Designing a minibinder for a DUF3077 domain-containing protein

The target was a DUF3077 domain-containing protein from Oxalobacteraceae.

Target sequence: MTRINTSPQLSQTAARSEHQSFSLLADELRFDASAQFMALTLDLSQGIKTCLSLIHASHLAREEDDDAYPPMLNVADTEGLTRMAMAAAGVLSERAGSHIDILNASHMKAGEQTLSN

Starting binder sequence: SEERPKKISELIGKILDLWLEYWELRDEIVIILEAEEIDEEDEEEIEELFEEAEEIDEEIRKYKAMLRKVLQEQ

All structures and binding changes described here were predicted by computation, not observed in experiments.

The first candidate changed the binder at S9Q, E54L and L71Q. S9, in helix 1, hydrogen-bonded to target D77, while E54 and L71, in helix 2, lay against target F22 and M72. Relative to the starting design, predicted binding deteriorated, so the start remained the running best. Q9 kept the hydrogen bond, but L54 and Q71 found no lasting partners, and that lost packing may have been the cost.

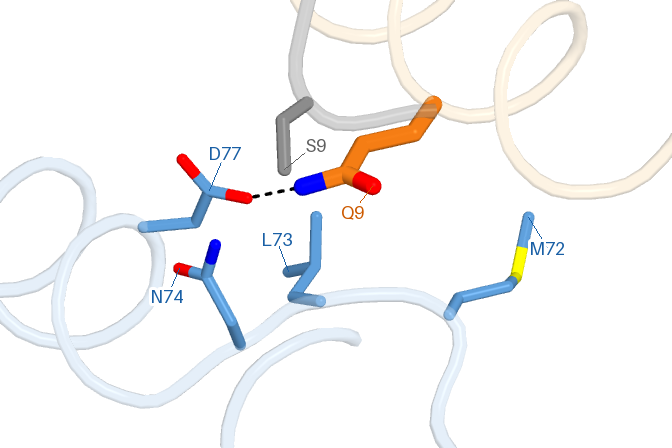
S9Q near target N74 and D77, with the old side chain gray, the new one orange and target residues blue. Here and below, any dashes link polar atoms that lie close in one sampled model; a bond that most other predictions lack is treated as absent in the text.

The next candidate paired E43K with F50L in helix 2. E43 touched target F31, and F50 touched target F22, R30 and Q36. The pair was predicted to enhance affinity and became the running best. K43 still met F31, and L50 kept F22 and R30 while giving up Q36. Leucine may have fitted more easily than the ring, though either change could have been responsible.

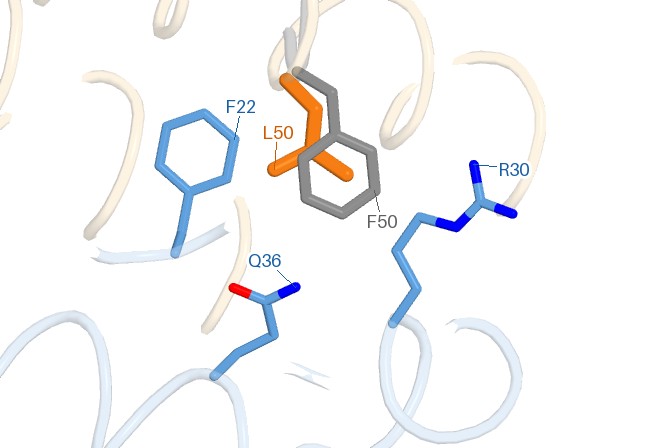
F50L near target F22, R30 and Q36.

Then came I15L, L16Q and E59Q. Of these positions, only L16 in helix 1 had steady partners, target G80 and M84. This variant was modelled to bind more tightly, and all three changes entered the running best. Q16 retained both contacts and added a hydrogen bond to the G80 backbone, while L15 and Q59 stayed clear of the target. Glutamine can both pack and donate a hydrogen bond, but its share of the gain was not isolated.

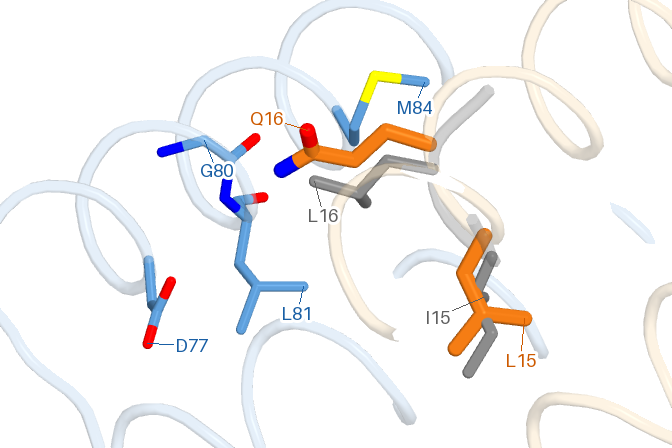
L16Q and I15L, with target G80, L81 and M84.

R26I and R61A replaced two arginines. R26, in helix 1, formed a salt bridge with target D43 and leaned on target F22 and L40; R61, in helix 2, touched target H19 and Q20. The prediction was for much poorer binding, and both were discarded. I26 kept only L40, and A61 met target E18 and H19. Losing the salt bridge was a likely cause.

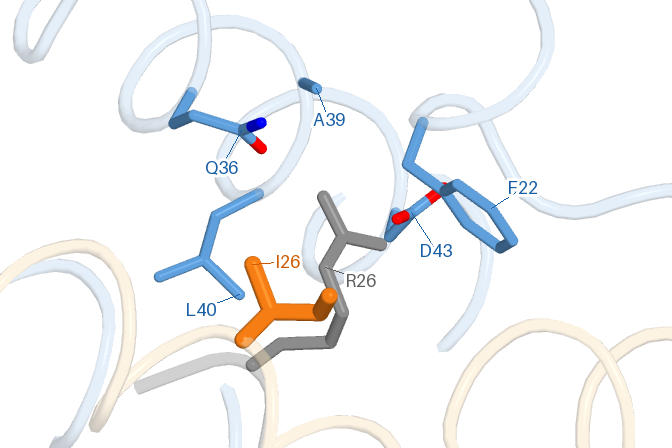
R26I near target F22, L40 and D43.

Another candidate exchanged leucine and isoleucine through I12L and L50I. I12 rested on target D77 and L81, and L50 on target F22 and R30. Computed binding held, leaving the running best in place. L12 added target L73, while I50 lost F22. Either the swaps were both mild or their effects cancelled.

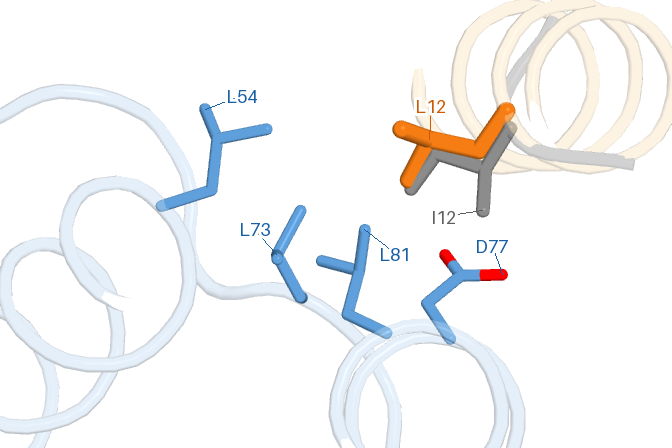
I12L near target L73, D77 and L81.

K43L, R61E and R68D removed positive charges from helix 2. K43 touched target F31, R61 touched target H19 and Q20, and R68 had no regular partner. Predicted binding persisted essentially unchanged, and the set was not adopted. L43 still met F31, E61 kept H19, and D68 remained unengaged. These positive charges seemed dispensable.

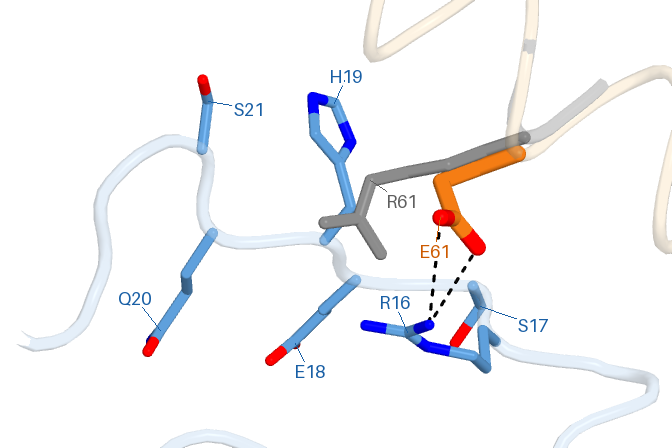
R61E near target H19 and Q20.

I8V, I12S and W19N shrank three side chains in helix 1. I8 grazed target M72, L73 and D77, I12 sat on target D77 and L81, and W19 covered target T50 and C51. The combination sharply reduced predicted affinity and was dropped. V8 met M72, S12 only brushed L73, and N19 contacted target M84 instead of its former partners. Small polar residues probably left too much hydrophobic surface uncovered.

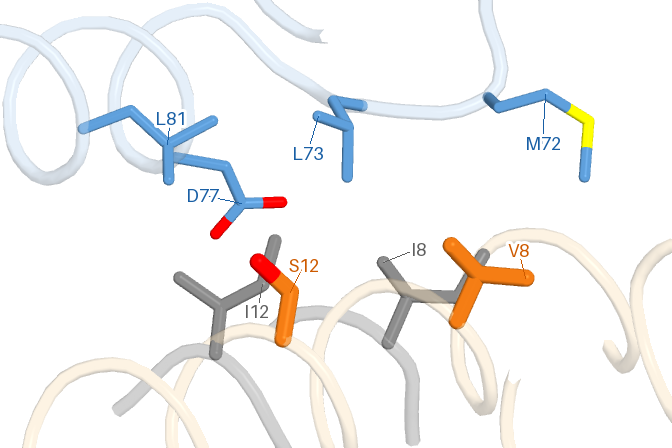
I12S and I8V near target M72, L73, D77 and L81.

The following candidate carried Q16D, I38L and A53P. Q16 touched target G80 and M84 and bonded to the G80 backbone. I38, in the loop, skimmed target F31, and A53, in helix 2, skimmed target F22. The variant was expected to bind about as tightly as the running best, which stayed. D16 kept only M84, while L38 and P53 settled against F31 and F22. The hydrogen bond was apparently not essential, although new packing may have offset its loss and proline's usual cost to a helix.

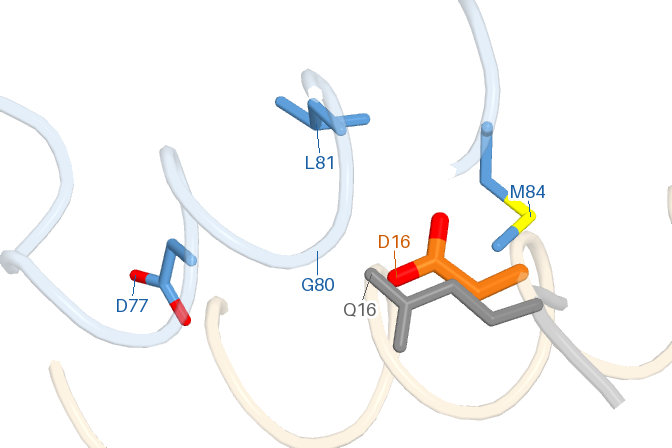
Q16D near target G80 and M84.

L33K came with E47Q. L33, late in helix 1, nestled against target F31, A33 and Q36; E47, in helix 2, touched F31 and formed a salt bridge with target R30. The calculation suggested far poorer binding, and the pair was rejected. No reliable bound arrangement emerged, so the new contacts were unknown. Putting a charge into a largely nonpolar site and removing a salt bridge were both plausible causes.

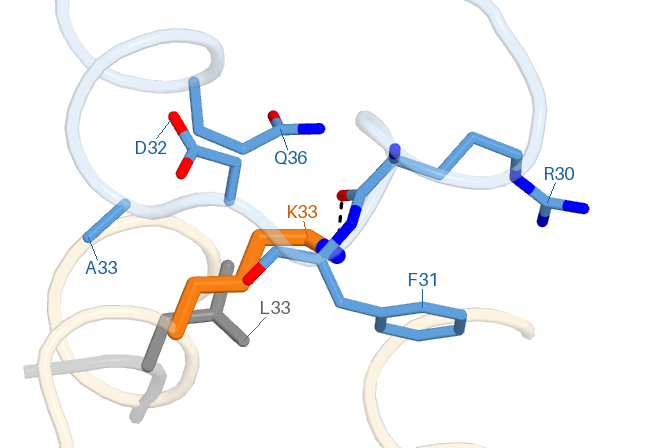
L33K near target F31, A33 and Q36.

Next were L20M, V30Q and E47S. In helix 1, L20 touched target M84, and V30 touched target Q36, F37, L40 and R95; E47 paired with target R30. Modelled binding held, and the running best was retained. M20 kept M84, Q30 lost L40 but hydrogen-bonded to the backbone of target A33 and F37, and S47 lost the salt bridge. That bridge therefore looked expendable, at least here, which pointed toward L33K as the trouble in the previous candidate.

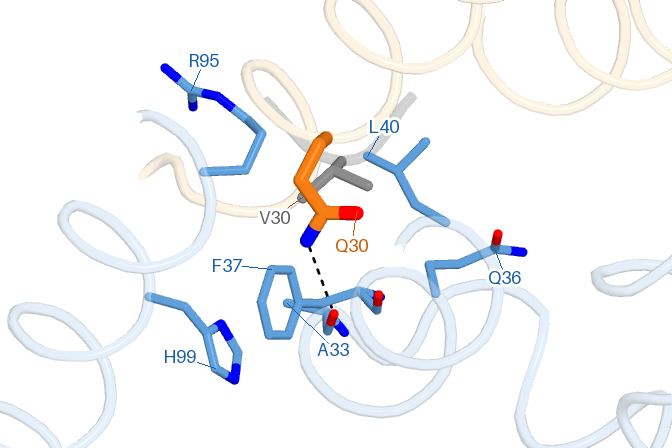
V30Q near target A33, Q36, F37 and R95.

Y22R was combined with K43G. Y22, in helix 1, lay against target F22 and hydrogen-bonded to target D43, while K43 touched target F31. Predicted binding deteriorated greatly, and neither change was kept. R22 formed a salt bridge with D43 and bonded to the target Q20 backbone, but G43 hardly reached F31. The binder also shifted, and its I12 left target D77 and L81. Losing the ring, or loosening a helix with glycine, may have outweighed the new bonds.

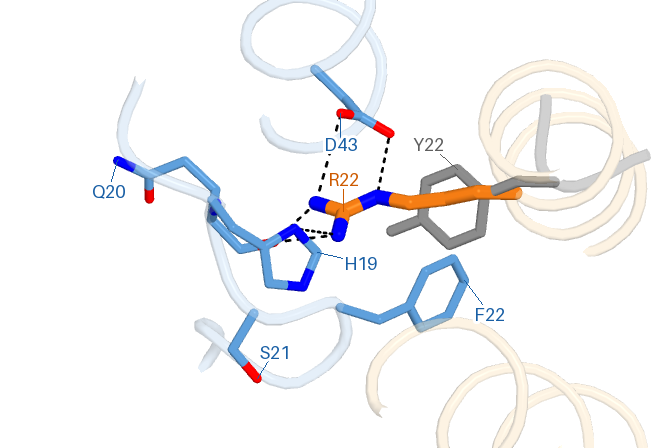
Y22R near target Q20, F22 and D43.

S9N, R26E and L71I followed. S9 hydrogen-bonded to target N74 and D77, R26 paired with target D43, and L71 touched target M72. The set was computed to reduce affinity severely and was discarded. I71 kept M72, but N9 scarcely reached its partners, and E26 placed a negative charge beside D43. Turning attraction into repulsion probably did much of the harm.

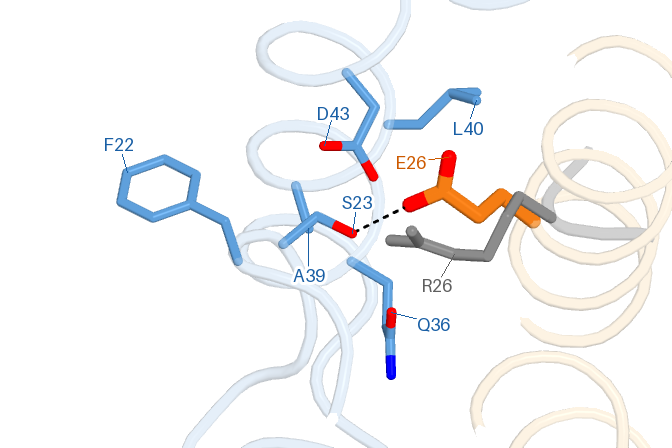
R26E near target L40 and D43.

L50V and L71Y altered two leucines in helix 2, the first touching target F22 and R30 and the second target M72. This variant was predicted to bind less tightly, so the running best stood. V50 lost R30, and Y71 traded M72 for target L54, P70 and P71. Valine may have been too short, or the ring's new site a poor substitute.

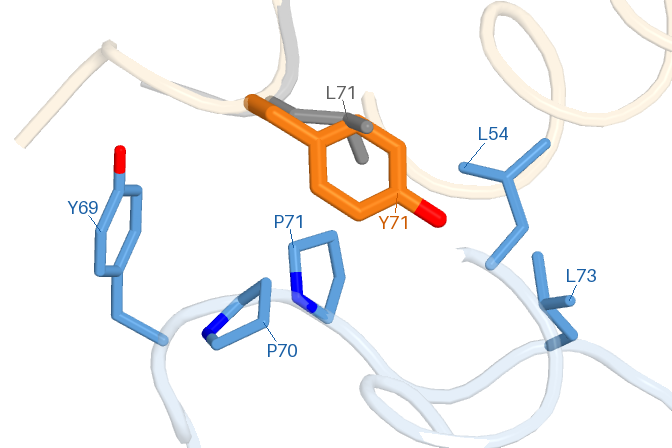
L71Y near target L54, P70 and P71, with the old binder overlaid on the new pose.

Another candidate joined Y22R, W23Y and D57K. Y22 engaged target F22 and D43, its neighbor W23 covered target L44, M84 and A88, and D57, in helix 2, grazed target Q20 and F22. The model suggested poorer binding, and the set was not carried forward. Y23 kept its predecessor's contacts and bonded to the D43 backbone, but R22 and K57 made only glancing contact. The loss of Y22 again looked a likely contributor.

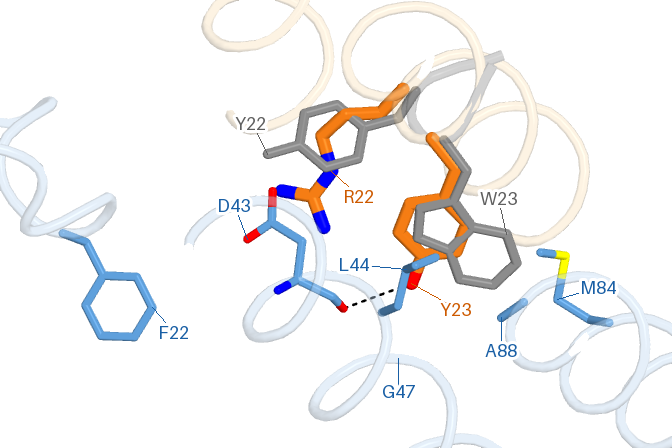
W23Y and Y22R near target F22, D43, L44 and M84.

K43R and E54D each preserved charge. K43 touched target F31, and E54 hydrogen-bonded to target Q20. Predicted binding held, and the running best stayed. R43 kept F31, while the shorter D54 lost the hydrogen bond and rested on target F22. Both positions seemed accommodating.

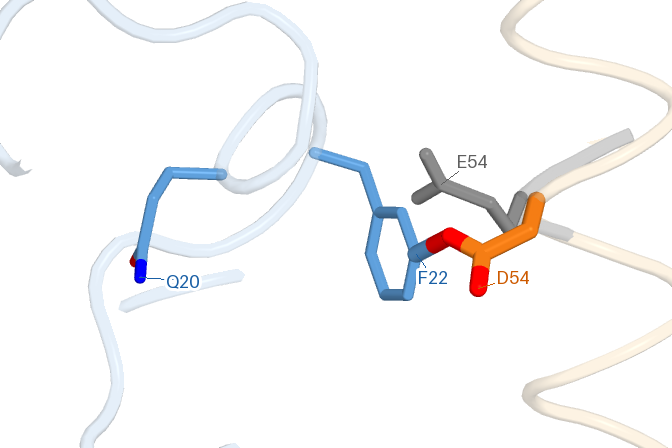
E54D near target Q20 and F22.

L50F, A53V and D57F added hydrophobic bulk to helix 2. L50 touched target F22 and R30, A53 brushed F22, and D57 brushed F22 and target Q20. Computed binding deteriorated, and the changes were dropped. F50 regained target Q36, V53 met F22, and F57 met Q20. The added contacts did not explain the decline, though it agreed with the earlier gain when F50 was replaced.

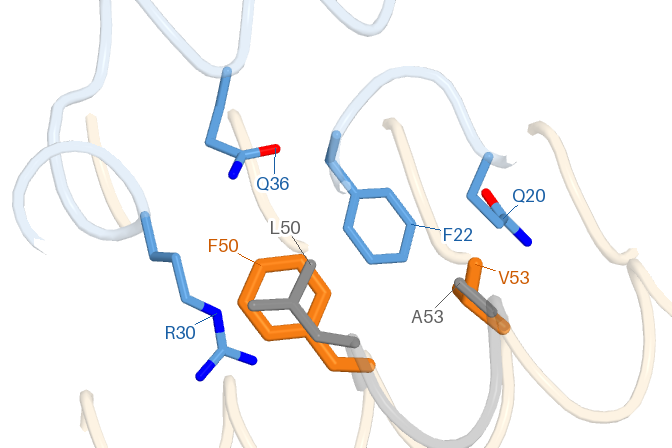
L50F and A53V near target F22, R30 and Q36.

L50R came with E54Y. L50 lay on target F22 and R30, and E54 bonded to target Q20. The pair was predicted to be affinity-neutral and was not adopted. R50 formed a salt bridge with target D27 but sat near the like-charged R30, while Y54 took up contact with F22. Gains and losses may have balanced.

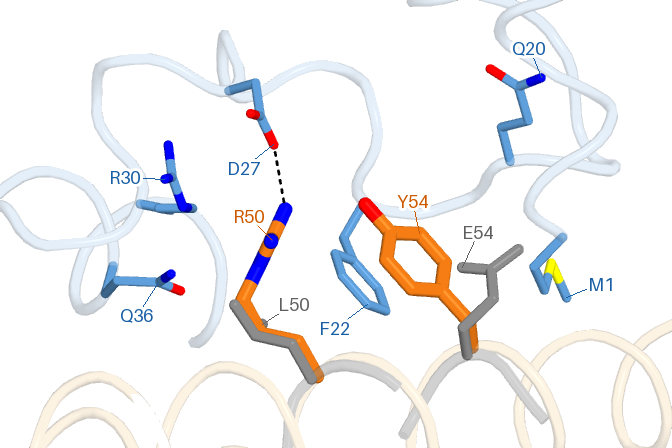
L50R and E54Y near target F22, D27 and R30.

I12L, R26Y and I46V made up a further candidate. I12 touched target D77 and L81, R26 paired with target D43, and I46, in helix 2, touched target F31. The variant was modelled to bind far less tightly and was rejected. L12 and V46 kept their partners. Y26 met target F22, A39 and L40 and hydrogen-bonded to target Q36, but lost D43, and binder D27 lost its packing on target V91 and R95. Since I12L had been tolerated before, the missing salt bridge was again the leading suspect.

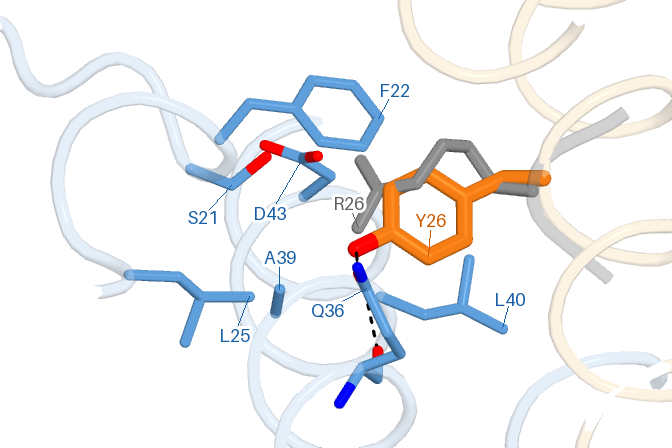
R26Y near target Q36, A39, L40 and D43.

The overall best was the third candidate, carrying I15L, L16Q, E43K, F50L and E59Q. It was predicted to bind better than the start, with a confidently modelled interface.

Final binder sequence: SEERPKKISELIGKLQDLWLEYWELRDEIVIILEAEEIDEEDKEEIEELLEEAEEIDEQIRKYKAMLRKVLQEQ

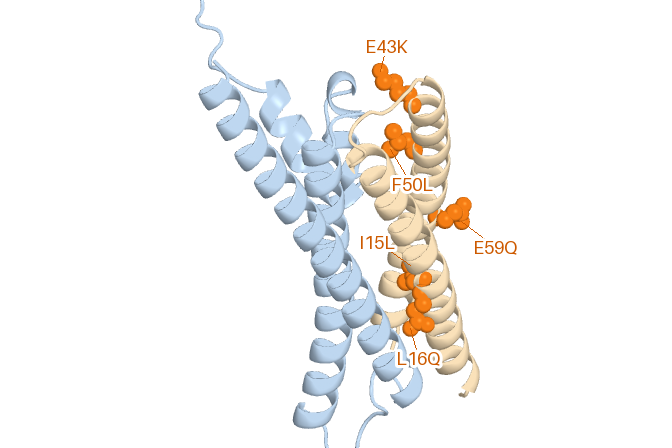
The final complex, with the target pale blue, the binder pale orange and side chains that differ from the start as orange spheres.

Although changes always came in groups, the predictions most consistently favored arginine at binder position 26, opposite target D43. Every candidate with a hydrophobic, aromatic or acidic replacement fared much worse. They also favored hydrophobic side chains along helix 1: isoleucine or leucine at 12 against target L81, tryptophan at 19 over target T50 and C51, and leucine at 33 against target F31 and A33. Y22 was preferred beside target F22 and D43. W23 on target L44, M84 and A88, and the salt bridges from binder D27 and E34 to target R95, also supported the modelled interface, though their individual worth was not established.

The best design had glutamine at 16 by the target G80 backbone, and leucine at 50 and 71 against target F22 and M72. Binder positions 43, 47, 54 and 61 accepted some variety. The predictions argued against negative charge facing target D43, small polar residues at 12 and 19, lysine at 33, arginine at 22, glycine at 43, and extra bulk across 50, 53 and 57.